Researcher: The site is a largely aromatic surface, dotted with polar groups and an arginine, on an SH3 domain-containing protein from Actinomycetes. How can a nanobody cover the rings while satisfying their polar neighbours?

The target sequence: MKSWIARASVLVAAPALALGASGEAMAYSGNTWVYLNNSSAPNGYSAAMVHVDDGDLFRVYDNYADGYGVRGYLEVNTSGWVQLHSSYNGKGYISYSQFERDVVGNNSYRIKVCTFSGIEDTSPSACSGWKYFQE

The starting nanobody: QVQLVESGGALVQPGGSLRLSCAASGFTDDLGVYRWYRQAPGKEREWVAGMFPALGVTSYEDSVKGRFTISRDDARNTVYLQMNSLKPEDTAVYYCNVEDGKDYWGQGTQVTVSS

Backbone model:
Amino acid sequence: MKSWIARASVLVAAPALALGASGEAMAYSGNTWVYLNNSSAPNGYSAAMVHVDDGDLFRVYDNYADGYGVRGYLEVNTSGWVQLHSSYNGKGYISYSQFERDVVGNNSYRIKVCTFSGIEDTSPSACSGWKYFQE
Amino acid sequence: QVQLVESGGALVQPGGSLRLSCAASGFTDDLGVYRWYRQAPGKEREWVAGMFPALGVTSYEDSVKGRFTISRDDARNTVYLQMNSLKPEDTAVYYCNVEDGKDYWGQGTQVTVSS
């Protein structure tokens, strides 16, 4: 039973990428979620992204059938933040796209989700914050 | 693995109401997206409504907004489509769909709106 249970793993991760303060507290067996909040929708988010801890799986959710697409980003910190992958969900109805990436336990990672008017659009209409995790 | 069984399709008069049910078995992952589709004779299957239960999000195709409501009973692992103010153009086979790694489909239930 995952993600249906509010887990304390959704902590306010400091933007500090050093793991000495809050990063070790975020090394877990639970899923890591980032949300793009929509205050107009009850309990609704226009987009979300999840790292499924079991199996190194990522999903990028588009929660509105509004003609906008959603792009999720995965970054790793090596000598600065580097984009490891991005995934676009342009299906146009409540759906997700998914991808797999091996996540190595000594590295810091972060995920973010943004909305766009199309796959070629480079100027997001809205973005979540970054959510940080370590394997 | 995941099996979906729809029920509740019937013949109703215009202006009437129906509630469709989709009982899911073998589903243990709460990361999925639940949807209803419909297919009228001679037409392509079209999306009608969807929900993502983990976030409490629902979404509807324009022609059913305000008339149809998707919901879920977690205890019974069952998804519903409440259909009000039914019109002849709502006549179709209605299919339950769950996407969670794969697309899972039910066999469909017939709704007929006729005077």
């Amino acid at each position: 039973m995952k993600s249906w249970i509010a887990r304390a793993s959704v902590l306010v991760a400091a933007p500090a990428l050093a793991l000495g303060a809050s990063g070790e507290a975020m090394a877990y067996s639970g899923n890591t979620w980032v949300y793009l909040n929509n205050s107009s929708a009850p309990n609704g988010y226009s987009a979300a992204m999840v790292h499924v801890d079991d199996g190194d799986l990522f999903r990028v959710y588009d929660n509105y059938a509004d003609g906008y697409g959603v792009r999720g980003y995965l970054e790793v910190n090596t000598s600065g933040w580097v984009q490891l992958h991005s995934s676009y969900n342009g299906k146009g109805y409540i759906s997700y796209s998914q991808f797999e990436r091996d996540v190595v336990g000594n590295n810091s990672y972060r995920i973010k989700v943004c909305t766009f008017s199309g796959i070629e659009d480079t100027s997001p209409s809205a973005c979540s914050g970054w959510k940080y995790f370590q394997e | 693995q995941v099996q979906l069984v729809e029920s509740g399709g019937a013949l109703v008069q215009p202006g009437g109401s129906l509630r469709l049910s989709c009982a899911a078995s073998g589903f243990t992952d709460d990361l999925g997206v639940y949807r209803w589709y419909r297919q009228a004779p001679g037409k392509e299957r079209e999306w009608v409504a969807g929900m993502f239960p983990a976030l409490g999000v629902t979404s509807y195709e324009d022609s059913v907004k305000g008339r149809f409501t998707i919901s879920r009973d977690d205890a019974r692992n069952t998804v519903y489509l409440q259909m009000n103010s039914l019109k002849p153009e709502d006549t179709a086979v209605y299919y339950c769909n769950v996407e969670d790694g794969k697309d899972y489909w039910g066999q469909g239930t017939q709704v007929t709106v006729s005077s």

Modeller: Every structure and outcome here is computed, and none is measured. Numbering runs sequentially along each chain, without an antibody scheme. At the start, the binder's CDR1, CDR2 and framework Trp47 lie across target Trp33, Tyr61, Tyr93 and Ile94, while CDR3 meets target Arg59, Lys91 and Tyr96. Each trial is compared with the parent, the best design so far.

Researcher: Take D30Q with F52W. Binder Asp30 in CDR1 has no steady contact, and Phe52 in CDR2 rests against target Trp33, Tyr61 and Ile94. What happens?

Modeller: The design is far less likely to bind, by the model, and cannot be placed reliably on the target. Tryptophan may be too bulky there, but the two changes cannot be separated.

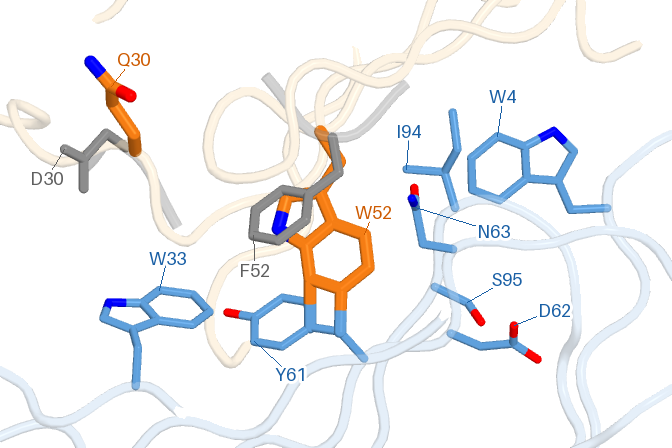
F52W and D30Q near target Trp33, Tyr61 and Ile94, with old side chains gray, new ones orange and target residues blue. In every panel, a dashed line is a polar contact in that particular model; a bond that most other predictions lack is treated as absent in the text.

Researcher: What about D30L with L31I? Binder Leu31 touches target Trp33 and Val52, and its backbone hydrogen-bonds to target Arg59 and Tyr61.

Modeller: It ranks much worse, again without a trustworthy binding position. Isoleucine branches close to the backbone and might disturb those bonds. However, both failed pairs remove binder Asp30, which could matter to the loop's shape.

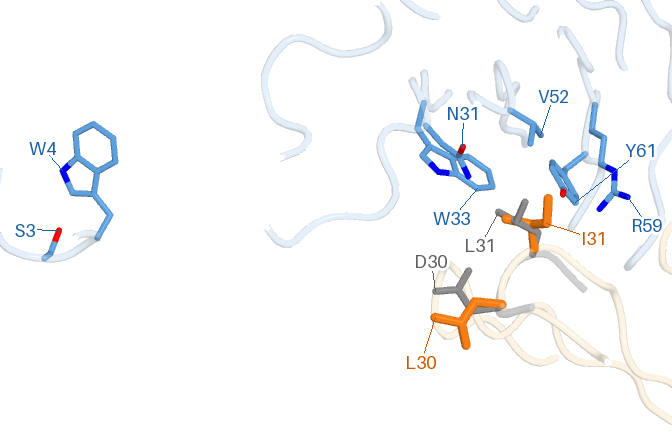
L31I and D30L with target Trp33, Val52, Arg59 and Tyr61.

Researcher: In CDR3, binder Glu99 forms a salt bridge with target Lys91 and leans on target Tyr96. How does E99Q fare?

Modeller: Predicted affinity increases, and this becomes the parent. Gln99 stays against target Tyr96 and now hydrogen-bonds to its backbone, although the salt bridge goes, as does the bond from binder Leu31 to target Arg59. An amide can donate a hydrogen bond where a carboxylate cannot, and probably costs less to take out of water.

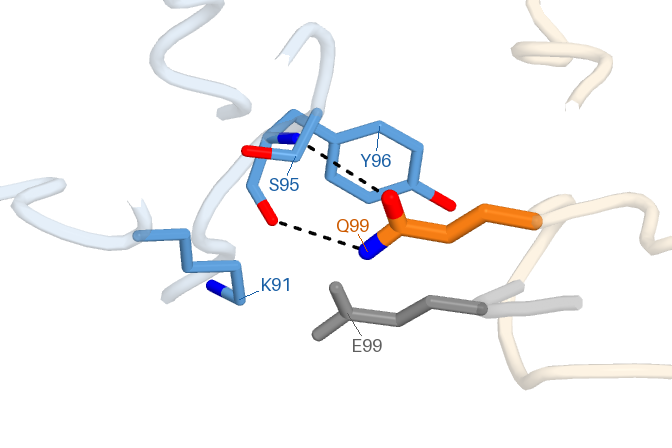
E99Q with target Lys91, Ser95 and Tyr96.

Researcher: Binder Leu55 in CDR2 sits against target Tyr35 and Tyr45. What does L55W do?

Modeller: The modelled interface deteriorates sharply. Trp55 hydrogen-bonds to target Tyr35, touches that residue along with Ala48 and Asn63, and makes a backbone bond to target Asn43, but it leaves Tyr45. These contacts do not explain the drop, though fitting so large a ring may strain the loop.

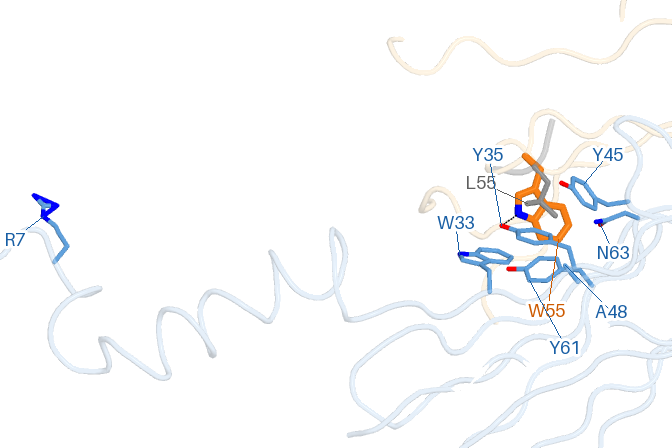
L55W with target Tyr35, Tyr45, Ala48 and Asn63.

Researcher: And Y34L? Binder Tyr34 in CDR1 has no lasting contact with the target.

Modeller: That is a poorer predicted binder. Leu34 touches target Trp4, and binder Val33 picks up target Ser95, so the contacts give no clear cause. The tyrosine may support the nanobody's own structure.

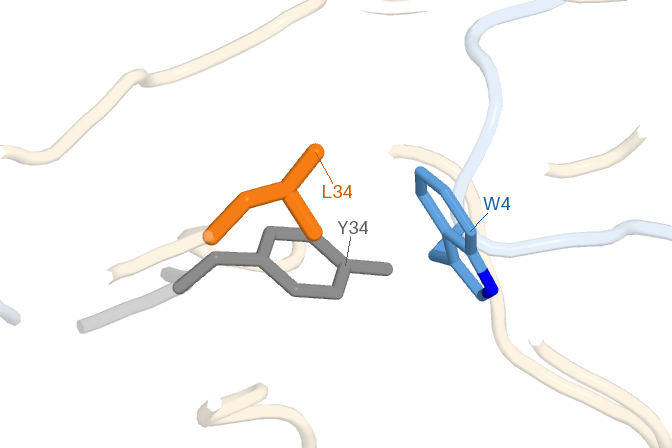
Y34L beside target Trp4.

Researcher: Consider G56N with G101N. Binder Gly56 in CDR2 only grazes target Asn43, and Gly101 in CDR3 makes a backbone hydrogen bond to target Tyr96.

Modeller: The pair ranks better, and both changes are carried forward. Asn101 keeps the backbone bond and adds a hydrogen bond to target Arg59, while Asn56 still just brushes target Asn43. The nanobody also shifts, bringing its Val57 against that asparagine. The new bond may help, but neither change can take the credit alone.

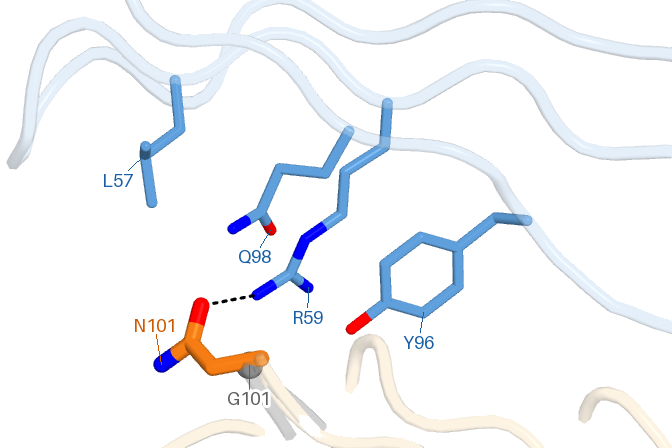
G101N with target Leu57, Arg59, Tyr96 and Gln98.

Researcher: What of D103N, at a CDR3 position that makes no regular contact?

Modeller: Predicted affinity is essentially unchanged, so the parent stays. Asn103 also remains clear of the target. The binder moves, with its Asp100 gaining a salt bridge to target Arg59 and its Val57 leaving target Asn43 and Ile94. Those effects may offset each other.

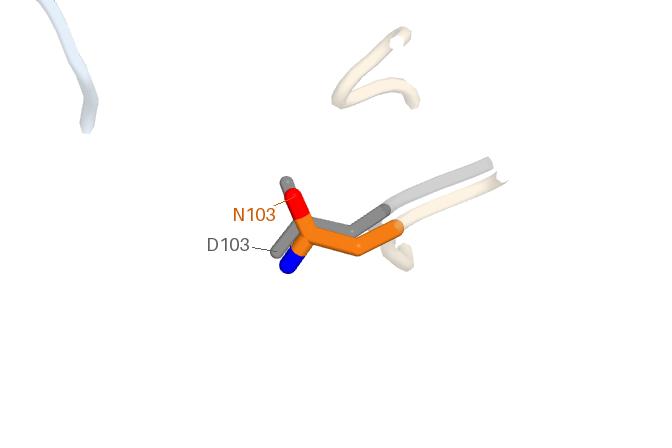
D103N, with no target residue close enough to be drawn.

Researcher: In this parent, binder Phe52 lies against target Trp33 and Tyr61. What follows from F52L?

Modeller: The modelled interface improves, making this the new parent. Leu52 touches only target Tyr61, and binder Ala54 takes up contact with target Trp33. At target Arg59, binder Leu31 regains its backbone bond and Asp100 replaces Asp29 as the salt-bridge partner. Binder Val57 loses target Ile94. The smaller side chain plausibly lets its neighbours settle more closely.

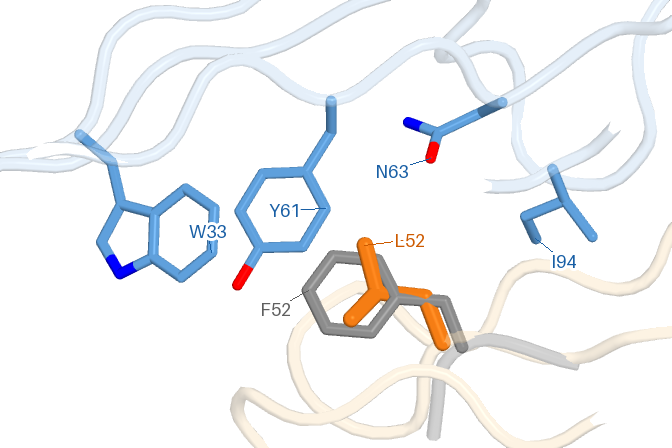
F52L with target Trp33, Tyr61, Asn63 and Ile94.

Researcher: Binder Gly50 in CDR2 makes only glancing contact with target Ile94. How does G50I do?

Modeller: Predicted affinity decreases steeply. Ile50 reaches target Tyr93 and Ile94, and other CDR2 residues gain contacts too. But binder Val33 loses target Tyr61 and Ile94, and binder Arg35 no longer packs against Ile94. The added bulk seems to wedge CDR1 away from the target.

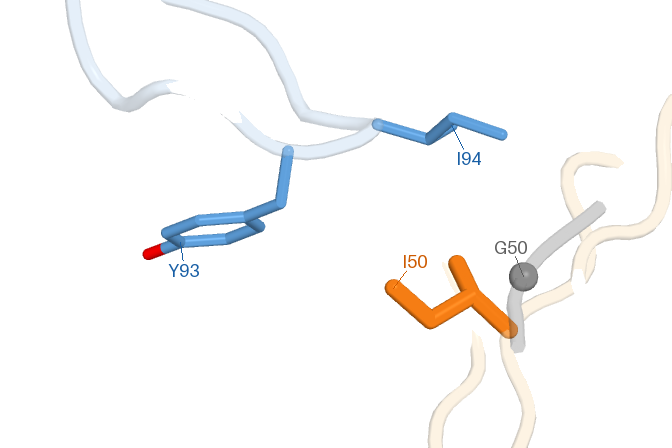
G50I with target Tyr93 and Ile94.

Researcher: Now L31M with L52D. Binder Leu31 touches target Trp33 and Val52, with backbone bonds to Arg59 and Tyr61, and binder Leu52 rests on target Tyr61.

Modeller: This is a much poorer predicted binder. Met31 adds target Val50 but loses the bond to Arg59, and Asp52 hardly reaches target Tyr61, Asn63 and Ile94. Among other losses, binder Ala54 leaves target Trp33 and the Asp100 salt bridge breaks. A carboxylate in these largely nonpolar surroundings is a likely cost, though methionine may share the blame.

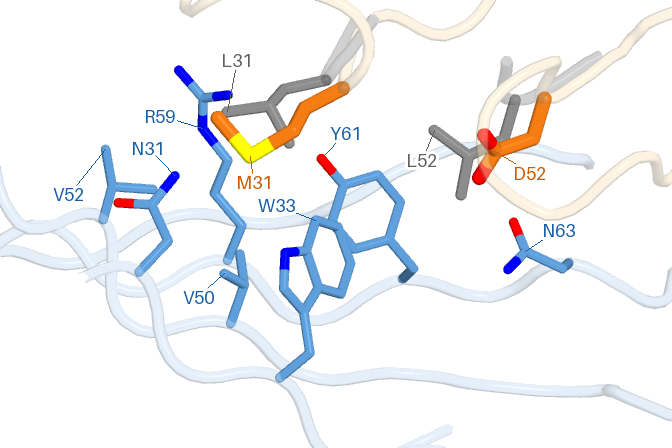
L31M and L52D with target Trp33, Val50, Val52, Arg59 and Tyr61.

Researcher: In the current parent, the backbone of binder Asn56 hydrogen-bonds to target Asn43. What about N56H?

Modeller: It ranks about level with the parent, which is retained. His56 only skims target Asn43, so that bond appears to contribute little.

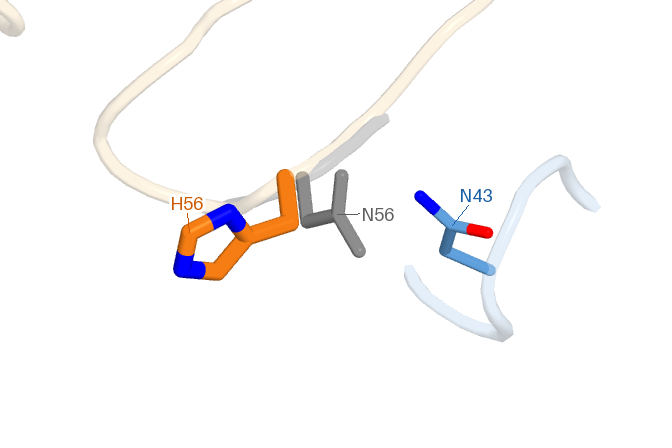
N56H beside target Asn43.

Researcher: How about L52R, replacing the binder leucine that touches target Tyr61?

Modeller: By the model, binding becomes far less likely. Arg52 stretches across target Trp33, Tyr61 and Ile94 and hydrogen-bonds to Asn63. The binder shifts, however, and its Ala54 and Leu55 both lose target Trp33. The long, charged side chain apparently makes its contacts at its neighbours' expense.

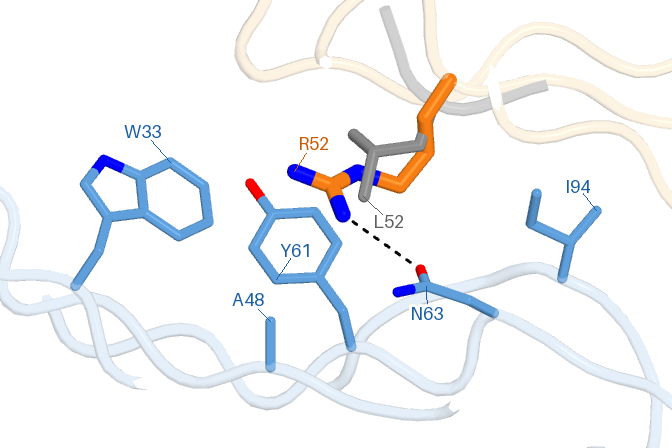
L52R with target Trp33, Tyr61, Asn63 and Ile94.

Researcher: And L52M, at that same contact with target Tyr61?

Modeller: It ranks far worse. Met52 touches target Tyr61, Asn63, Ile94 and Ser95, and binder Leu55 gains target Ala48 and Tyr61, so the contacts do not account for the result. Being nonpolar is evidently not enough. Leucine and phenylalanine both branch at the gamma carbon and are less flexible than methionine, so shape may matter.

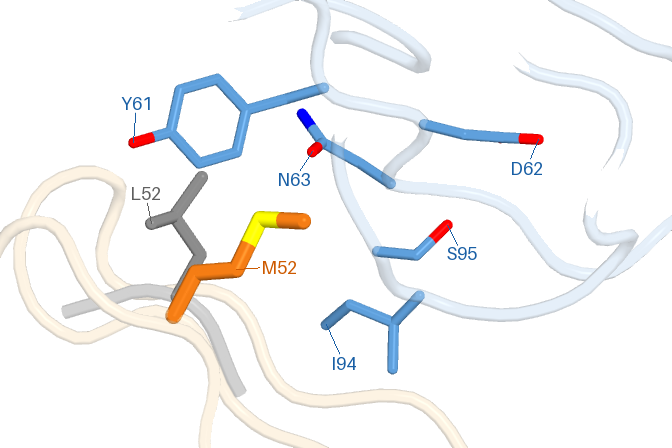
L52M with target Tyr61, Asn63, Ile94 and Ser95.

Researcher: Binder Arg35, at the end of CDR1, lies along target Tyr93 and Ile94 and hydrogen-bonds to the Ile94 backbone. What does R35M give?

Modeller: A large decrease in predicted affinity. Met35 keeps only target Tyr93, although binder Val57 moves onto Ile94. Methionine can imitate arginine's nonpolar stem but cannot donate the hydrogen bond, which probably anchors this part of the interface.

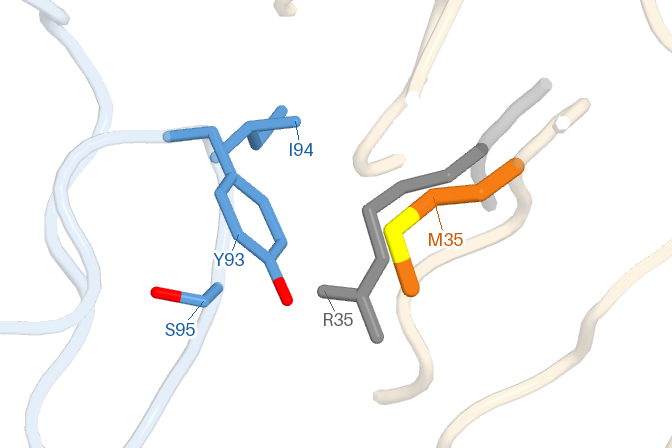
R35M with target Tyr93, Ile94 and Ser95.

Researcher: Binder Asn101 now hydrogen-bonds to target Arg59 and Gln98, and through its backbone to Tyr96. What happens with N101E?

Modeller: The design is about as likely to bind, by the model, and the parent is kept. Glu101 retains only the backbone bond and forms no salt bridge with target Arg59. The asparagine's side-chain bonds therefore seem dispensable, unless looser electrostatic attraction compensates.

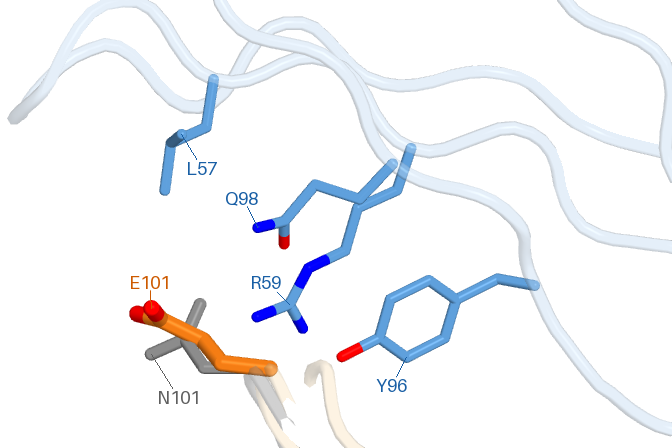
N101E with target Arg59, Tyr96 and Gln98.

Researcher: Take L52F with N101G, restoring the starting residues. Binder Leu52 touches target Tyr61, and Asn101 bonds to target Arg59, Gln98 and Tyr96.

Modeller: The modelled interface deteriorates. Phe52 touches target Trp33 and Tyr61, and Gly101 keeps just the backbone bond to Tyr96. Binder Ala54 loses target Trp33, binder Val33 loses target Ser95, and binder Asp29 regains its salt bridge to target Arg59. This agrees with the earlier preference for leucine, so the glycine's share is unclear.

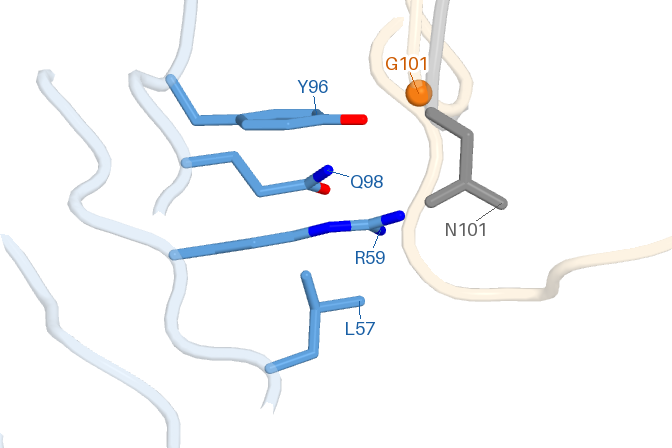
N101G with target Leu57, Arg59, Tyr96 and Gln98.

Researcher: Which design is best overall?

Modeller: The one carrying F52L, G56N, E99Q and G101N. It ranks far better than the start, and its interface is predicted with confidence.

Its sequence: QVQLVESGGALVQPGGSLRLSCAASGFTDDLGVYRWYRQAPGKEREWVAGMLPALNVTSYEDSVKGRFTISRDDARNTVYLQMNSLKPEDTAVYYCNVQDNKDYWGQGTQVTVSS

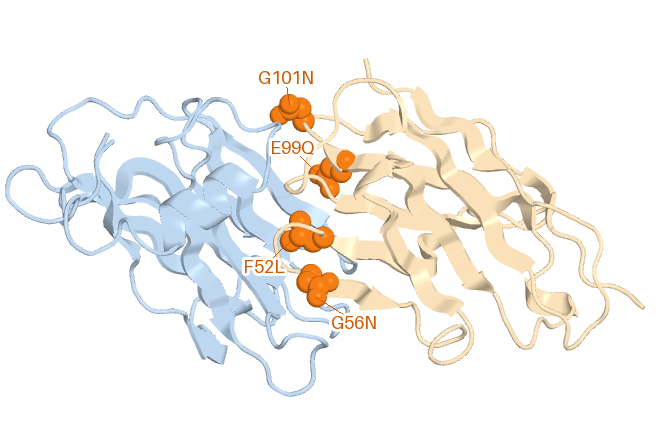
The whole final complex, with the target pale blue, the binder pale orange and side chains that differ from the start as orange spheres.

Researcher: What does this target want from a binder?

Modeller: The predictions favor closely fitted nonpolar side chains over the target's Trp33, Tyr35, Tyr61, Tyr93 and Ile94. The binder supplies these through Leu31, Val33, Trp47, Leu52, Ala54 and Leu55, with leucine the best residue tried at 52 and glycine leaving room at 50. They also favor hydrogen bonds to the target's backbone, from binder Arg35 to Ile94 and from a neutral Gln99 to Tyr96. Binder Asp100 pairs with target Arg59, while binder positions 56, 101 and 103 tolerate the polar alternatives tried.

The predictions argue against extra bulk at binder positions 50 and 55, long flexible or charged side chains at 52, and losing the hydrogen-bond donor at 35. Binder Tyr34 is best kept, and Asp30 and Leu31 deserve caution, although they change only in pairs. Added contacts are a poor guide here, especially when they displace those that neighbouring residues already make.